# Reshaping an antibody interface against a Pseudomonas cold shock domain protein

The target, a cold shock domain-containing protein from Pseudomonas: MNDLLQGRVAWFDTDQAFGCILGANGVSFLLQGRHLLDPGTPPCRGQVYQFKPVYRKNAWWALQASPLLPLPDELTVGVPDDHPN

The starting antibody Fv: VH: EVQLVESGGGLVQPGGSLKLSCAASGFTFSDFAMNWVRQAPGKGLEWVARILSEAVDGDTYYADSVKDRFTISRDDSKNTAYLQMNNLKTEDTAVYYCARKSEGFDKGFEYWGQGTLVTVSS VL: QTVVTQEPSLTVSPGGTVTLTCGSSTGAITTRNDVNWVQQKPGQAPRGLIGSTNIRLSGTPARFSGSLLGGKAALTLSGVQPEDEAEYYCLLIYVNGLVFGGGTKLTVL

Predicted complex (target, then binder):
């Protein structure tokens, strides 16, 4: 079956290729640029991503991360952010 | 107080090699990605390579025009980034700058060095 | 592959207002993009002006502002001064690289 999770991008620094997804389960997942399925599309705060959860380096990571379809305007506009920056 | 100082430029023949250095000071070097950007005489800016911090495994990225010929590296104990340039071509002639993004996740390339000139000519 | 396009040159009078634009070959520039603006005066190293599309970097005068306009990034100079004569580059930041525009040469006459 499917071992993917969903979450929202909390933040991502594109030059550092590093960020964080807040999983739907309340767990934070570190996001690394090499694990983006489409690295030409920058992750944005509030976007919904699906990813494979992997525990390594004493933390949870989001591997094989991709934005949930459809994209991009629906993810950019339509999702309220309950976690103000 | 943030300073970036490039060195190692010079005149080299096509097919030759050269290693550039970017000495950094005034900040915690190991926390930042570093980028090389070049500018051919009379031309615009062109990105060359980026190296990430060790927190993200020191991943490297290259422009297609230099891939497999150039290698970016860093030595955090010396606060220095490097650009090893092999099999140099005349189109690699440029001033080479190193650049660092501002502190914080959502800002831009605030800090630039003064550049070092690489001339590739027969 | 992505080509970033800027006006090759623009002219503005001192005290005037000018807007430089930055477009992408892959589609509209949106809030999902990370746009920077860099100034370079003749014979000098580049200087960062604007990051994250609209955030002035340290030392950037208030007369510079960044925005999105009609699917392009824009740099607006209000109350232009003679020292603003320079070349201005936009760049898009991606995980796998940076893409610079060709630069706009701003002449202040």
């Amino acid at each position: 079956m499917n071992d993917l999770l969903q979450g929202r991008v909390a933040w991502f620094d594109t030059d550092q290729a590093f960020g964080c997804i807040l999983g739907a389960n309340g767990v934070s997942f570190l996001l690394q640029g090499r694990h983006l399925l489409d690295p030409g599309t920058p992750p944005c705060r509030g976007q919904v991503y699906q990813f494979k959860p992997v525990y390594r380096k004493n933390a949870w990571w989001a591997l094989q991360a991709s934005p949930l379809l459809p994209l991009p305007d629906e993810l950019t506009v339509g999702v309220p952010d309950d976690h103000p920056n | 107080e943030v300073q970036l100082v490039e060195s190692g430029g010079g005149l080299v023949q096509p097919g030759g090699s050269l290693k550039l250095s970017c000495a950094a000071s005034g900040f915690t070097f190991s926390d930042f990605a570093m980028n090389w950007v070049r500018q051919a005489p009379g031309k615009g800016l062109e990105w060359v390579a980026r190296i990430l911090s060790e927190a993200v495994d020191g991943d490297t990225y290259y422009a297609d025009s230099v891939k497999d010929r150039f290698t970016i590296s860093r030595d955090d104990s010396k606060n220095t980034a490097y650009l090893q340039m092999n099999n140099l071509k005349t189109e690699d002639t440029a001033v080479y700058y190193c650049a660092r993004k501002s502190e914080g996740f959502d800002k831009g390339f605030e800090y630039w060095g003064q550049g070092t000139l690489v001339t590739v000519s027969s | 592959q992505t080509v970033v396009t800027q006006e090759p040159s623009l002219t503005v009078s001192p005290g005037g207002t000018v807007t430089l634009t930055c477009g992408s070959s892959t589609g509209a520039i949106t809030t999902r993009n990370d746009v920077n603006w860099v100034q370079q005066k003749p014979g000098q190293a580049p200087r960062g002006l604007i990051g994250s599309t609209n955030i002035r970097l340290s030392g950037t005068p208030a007369r510079f502002s960044g925005s999105l306009l009609g699917g392009k990034a824009a740099l607006t100079l209000s109350g232009v001064q003679p020292e603003d004569e320079a070349e201005y580059y936009c760049l898009l930041i991606y995980v796998n690289g940076l893409v610079f525009g060709g630069g706009t040469k701003l002449t202040v006459l």

The site centered on target residues Trp11 to Phe18, where a helical turn carried Thr14, Asp15 and Gln16. Heavy-chain Ala33, Asn35, Arg50, Lys101 and Phe109 surrounded target Asp15. The heavy-chain CDR-H2 loop met target Phe18, Gln32 and the basic Arg34 and Lys57, while the light chain reached target Thr14 and the loop around Gly40.

Residues are numbered sequentially along each chain, not by an antibody scheme. All structures and binding effects described here were computed predictions, not laboratory measurements. Each variant was made from the running best, and its replacements were carried forward only where stated.

## CDR-H2 and the light-chain edge

Heavy-chain A55I+V56P scored below the starting design. Ala55 had only grazed target Trp61, whereas Val56 had rested against target Phe18 and Gln32 and formed a backbone hydrogen bond to Gln32. The variant could not be placed reliably on the target. Proline restricts the backbone and lacks an amide hydrogen, so it may have disturbed the loop, but the two replacements were not tested separately.

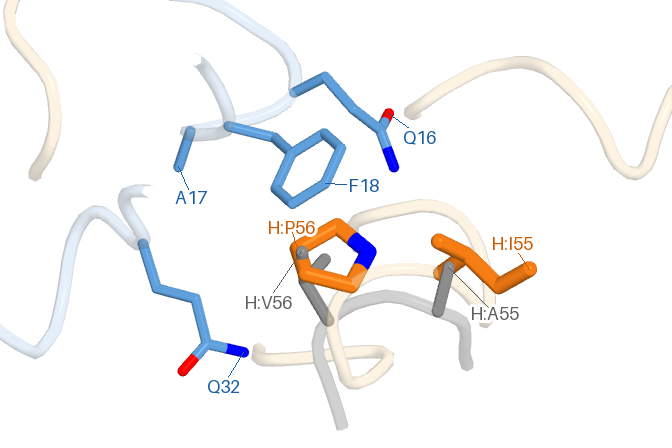
Heavy-chain A55I+V56P near target Phe18 and Gln32, with old side chains in gray, new ones in orange and target residues in blue. These views use one predicted model apiece and draw its polar contacts as dashes; the discussion ignores those that don't recur across predictions.

Light-chain Y94F left predicted affinity about the same. Tyr94 had lain against target Gly40, and phenylalanine, lacking the hydroxyl, only brushed Gly40 and Thr14. Elsewhere, heavy-chain Asp57 gained a salt bridge to target Arg56 and light-chain Thr30 met target Asp73, without a net benefit.

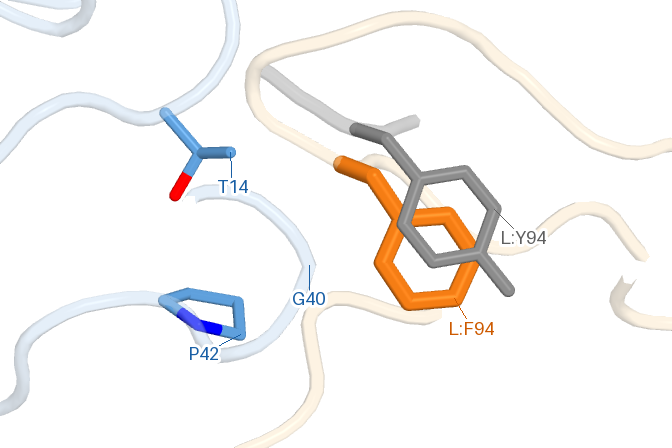
Light-chain Y94F beside target Thr14, Gly40 and Pro42.

Heavy-chain D59N was predicted to bind worse than the starting design. Asp59 had formed a salt bridge with target Arg34, and the variant's binding geometry was uncertain. Asparagine is similar in size but neutral, which suggested that the charge mattered.

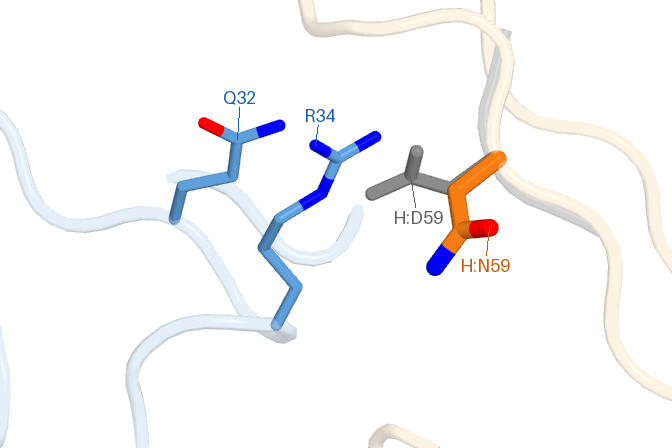
Heavy-chain D59N, laid onto the earlier design's pose, with target Gln32 and Arg34.

The calculation also disfavored heavy-chain V56T and gave no dependable pose for it. Threonine keeps valine's branched shape but exchanges a methyl group for a hydroxyl. That polar group was probably a poorer neighbor for the ring of target Phe18.

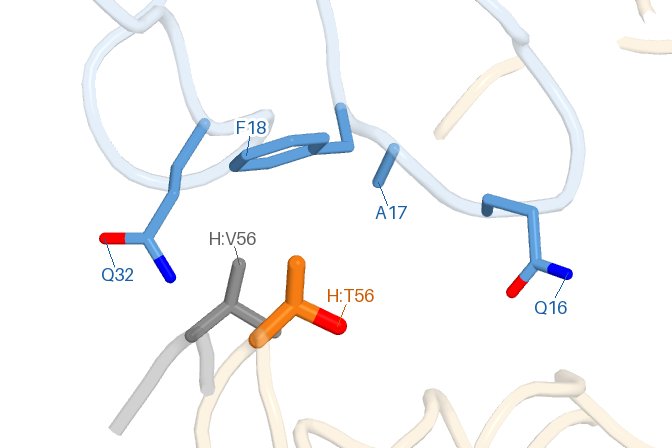
Heavy-chain V56T with target Gln16, Ala17, Phe18 and Gln32.

## The heavy-chain loops at the helical turn and basic patch

Predicted affinity was lower with heavy-chain A33I. Ala33 had sat against target Asp15 and Gln16, with its backbone hydrogen-bonded to Gln16. The variant's contacts could not be established, but isoleucine may have been too bulky for such a close approach.

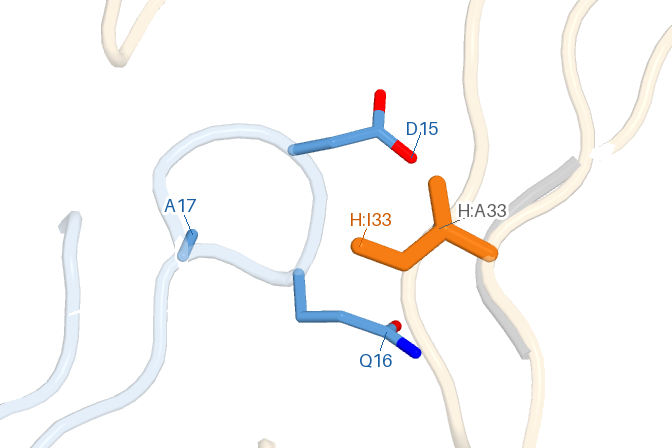
Heavy-chain A33I, laid onto the earlier design's pose, with target Asp15, Gln16 and Ala17.

Heavy-chain D106N was predicted to bind better and became the running best. Asp106, in CDR-H3, had made no consistent contact with the target. Asn106 hydrogen-bonded to the backbone of target Phe12 and Thr14, and heavy-chain Lys101 gained packing against target Asp13 and Gln16. Unlike a charged aspartate, asparagine can donate hydrogen bonds from its side chain, a plausible source of the gain. Removing a negative charge near target Asp13 may also have helped.

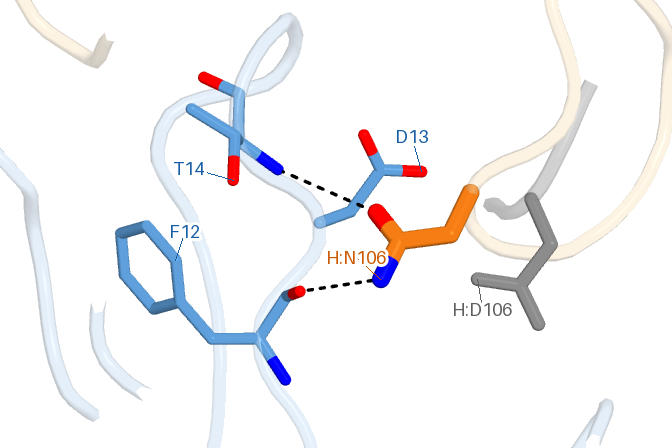
Heavy-chain D106N beside target Phe12, Asp13 and Thr14.

Heavy-chain D57S scored far below the new running best. Asp57 had hydrogen-bonded to target Gln32 and formed salt bridges with Arg34 and Lys57. No trustworthy pose emerged for the variant, but a short, neutral serine could not have supplied the same charge pairing.

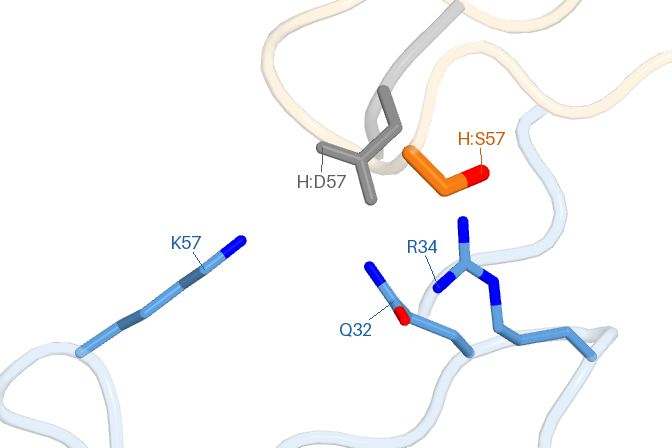
Heavy-chain D57S with target Gln32, Arg34 and Lys57.

Heavy-chain A33H was strongly disfavored by the calculation. Alanine had been tucked against target Gln16, holding it through a backbone hydrogen bond, while the histidine variant's placement was unresolved. As with isoleucine, crowding was a reasonable inference.

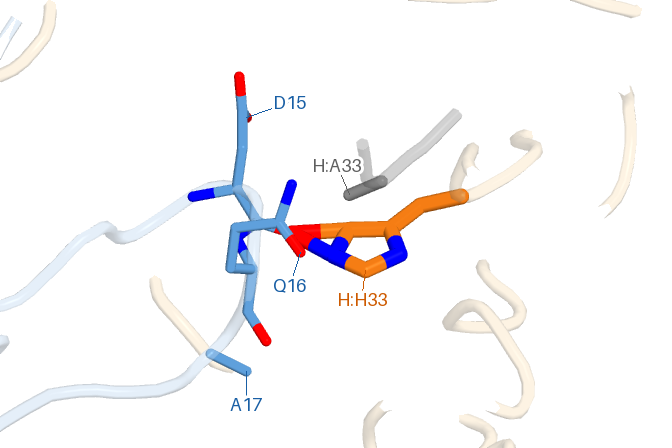
Heavy-chain A33H near target Asp15, Gln16 and Ala17.

With heavy-chain F105I, predicted affinity was much higher, and this variant became the running best. Phe105 had contacted target Trp11 and His83. Ile105 lay against Trp11 and Asp13, and the backbone of neighboring heavy-chain Asn106 gained a hydrogen bond to Asp13. The smaller, branched side chain may have let CDR-H3 settle closer while preserving hydrophobic contact with the tryptophan.

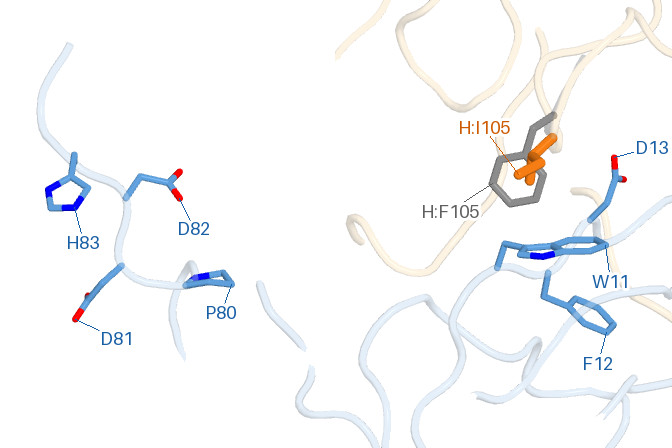
Heavy-chain F105I with target Trp11 to Asp13 and Pro80 to His83.

## Where the heavy and light chains meet the target

Heavy-chain D57W + light-chain Y94I was predicted to bind far worse. Trp57 leaned on target Gln32 and Trp61, giving up aspartate's hydrogen bond to Gln32 and its salt bridges to Arg56 and Lys57. Heavy-chain Val56 and Asp59 also lost contacts with Gln32. Ile94 met target Gly40 more fully than tyrosine had, and light-chain Val95 gained contacts with target Pro39 and Pro42. The lost charge was the likelier cause, given D57S, although Y94I was not tested alone.

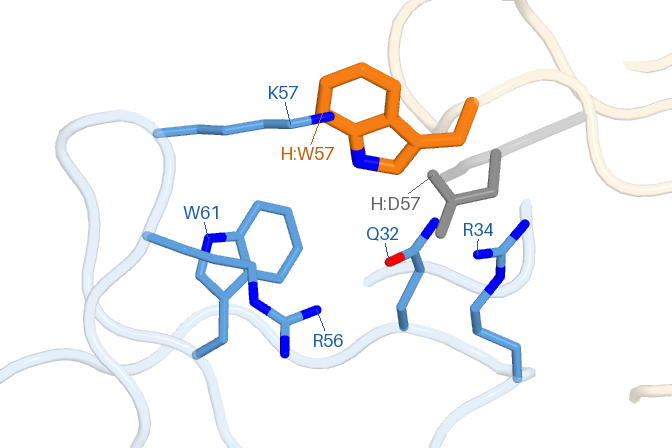
Heavy-chain D57W among target Gln32, Arg34, Arg56, Lys57 and Trp61.

Light-chain A28G scored about level with the running best. Neither alanine nor glycine at this CDR-L1 position engaged the target consistently. Light-chain Thr31 gained a hydrogen bond to the backbone of target Leu75, with no evident advantage.

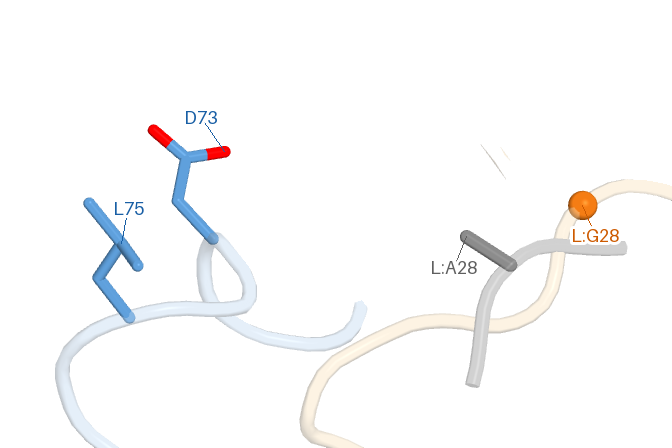
Light-chain A28G with target Asp73 and Leu75.

Heavy-chain K101N was far inferior by the score. Lys101 had stretched along target Asp13, Asp15 and Gln16, forming a salt bridge with Asp13. The variant had no well-defined pose, but asparagine presumably lacked both the reach and the positive charge suited to this acidic surface.

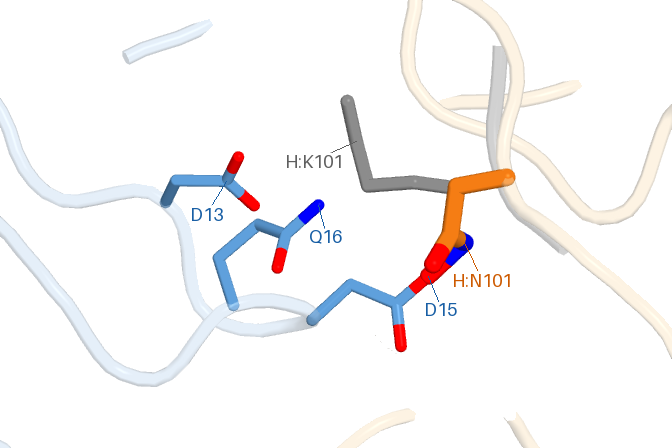
Heavy-chain K101N beside target Asp13, Asp15 and Gln16.

The calculation favored heavy-chain A55I + light-chain I93V, and both replacements entered the running best. Ala55 had only skimmed target Lys57 and Trp61, whereas Ile55 rested against Phe18. Light-chain Val93 kept isoleucine's contacts with target Thr14 and Asp15. The added hydrophobic contact offered a possible explanation, though neither replacement was isolated. The result also showed that Ile55 could be accommodated, casting more suspicion on proline in the earlier A55I+V56P pair.

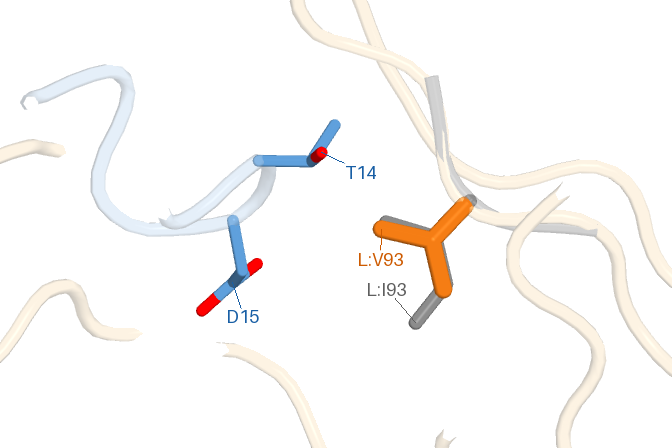
Light-chain I93V beside target Thr14 and Asp15.

Light-chain Y94F, tried on this new background, again made no appreciable difference to predicted affinity. Both rings made only glancing contact with target Thr14 and Gly40, suggesting that the hydroxyl contributed little.

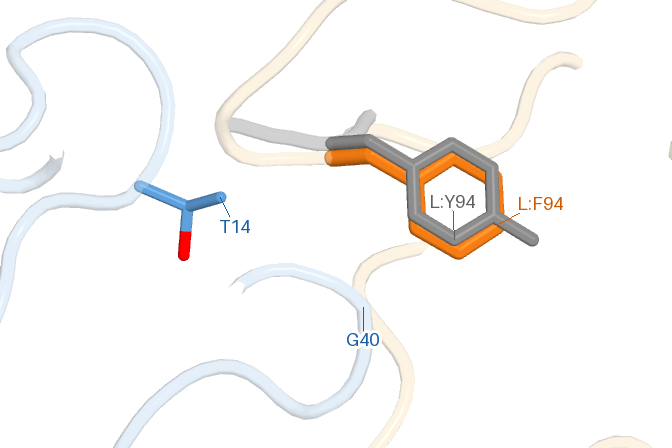
Light-chain Y94F near target Thr14 and Gly40.

## The pocket around target Asp15 and Gln16

Heavy-chain A33V+N35K scored about the same as the running best and was not kept. Lys35 formed a salt bridge with target Asp15 in place of asparagine's hydrogen bond. Val33 still touched target Gln16 but lost alanine's backbone hydrogen bond to it and the contact with Asp15. Nearby, heavy-chain Ser53 gained a hydrogen bond to Gln16 while heavy-chain Asp31 lost one. Gains and losses may have canceled, so the effect of either replacement alone remained unknown.

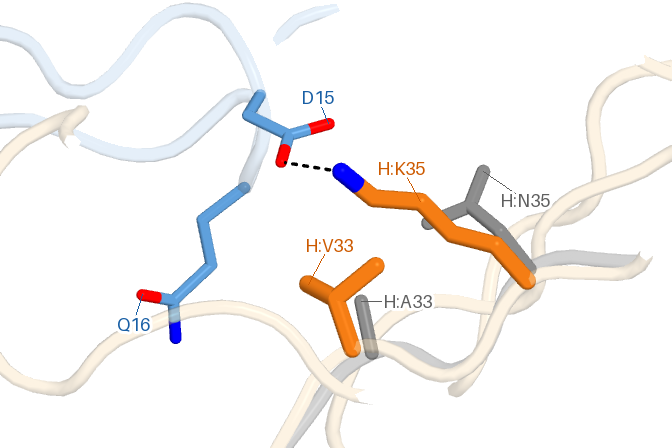
Heavy-chain A33V+N35K with target Asp15 and Gln16, the old binder laid onto the new pose.

Predicted affinity was much lower for heavy-chain A33P+G104Y. Pro33 stayed against target Asp15 and Gln16 but lost the backbone hydrogen bond to Gln16. Tyr104, like glycine, scarcely reached target Asp13. Heavy-chain Arg50 also lost its hydrogen bond to the Asp15 backbone, and heavy-chain Lys101 its packing against Asp13. The Val33 variant had lost the same Gln16 bond without a net penalty, so that loss seemed an incomplete explanation. Either adding proline or removing glycine could have strained a loop.

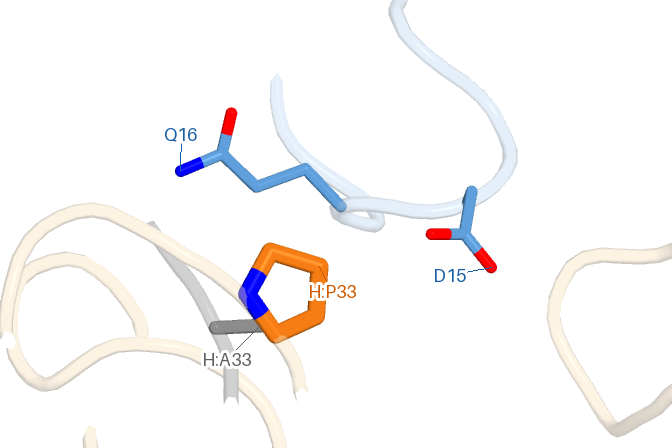
Heavy-chain A33P beside target Asp15 and Gln16.

Heavy-chain K101T scored far below the running best. Thr101 touched target Asp15 and hydrogen-bonded to Gln16, but lysine's salt bridge to Asp13 was gone. Heavy-chain Asp31, Arg50 and Asn106 also lost hydrogen bonds to this stretch of the target. Together with K101N, this suggested that the long, positive side chain supported the surrounding network.

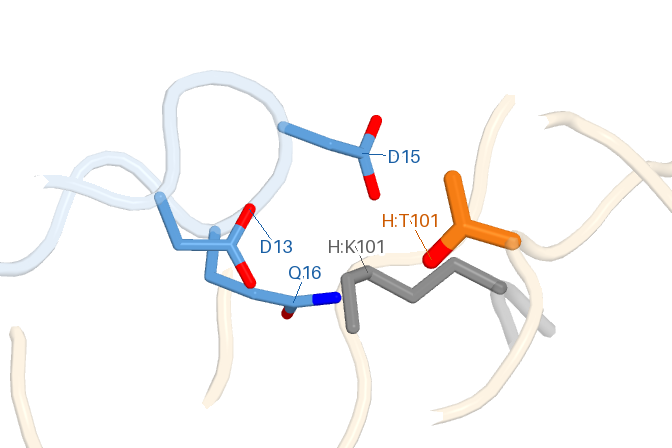
Heavy-chain K101T with target Asp13, Asp15 and Gln16.

## The whole interface

The best design carried heavy-chain A55I+F105I+D106N and light-chain I93V. It was predicted to bind far better than the start, and its interface was modelled with moderate confidence.

Its sequence: VH: EVQLVESGGGLVQPGGSLKLSCAASGFTFSDFAMNWVRQAPGKGLEWVARILSEIVDGDTYYADSVKDRFTISRDDSKNTAYLQMNNLKTEDTAVYYCARKSEGINKGFEYWGQGTLVTVSS VL: QTVVTQEPSLTVSPGGTVTLTCGSSTGAITTRNDVNWVQQKPGQAPRGLIGSTNIRLSGTPARFSGSLLGGKAALTLSGVQPEDEAEYYCLLVYVNGLVFGGGTKLTVL

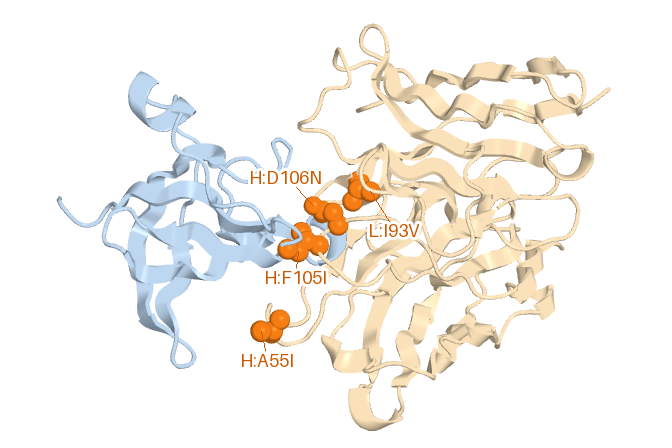
The final complex, with the target in pale blue, the binder in pale orange and side chains that differ from the start as orange spheres.

The predictions favored a binder that matched both charged patches of this target. On the acidic side, heavy-chain Lys101 and Arg50 paired with target Asp13 and Asp15. On the basic side, heavy-chain Asp57 and Asp59 faced the patch formed by target Arg34, Arg56 and Lys57.

Around those pairs, they favored a neutral amide at heavy-chain 106 to bond with the target backbone, isoleucine at heavy-chain 105 against target Trp11, and nonpolar valine at heavy-chain 56 against target Phe18. Heavy-chain Ile55 and light-chain Val93 were supported only as a pair. Heavy-chain 33 suited a small residue, with valine tolerated alongside Lys35, while modest changes at light-chain 28 and 94 mattered little.

The changes to avoid, by these predictions, lay in the heavy chain: removing the charge at 57, 59 or 101, putting bulk at 33 or a polar group at 56, and, less certainly, introducing proline at 33 or 56.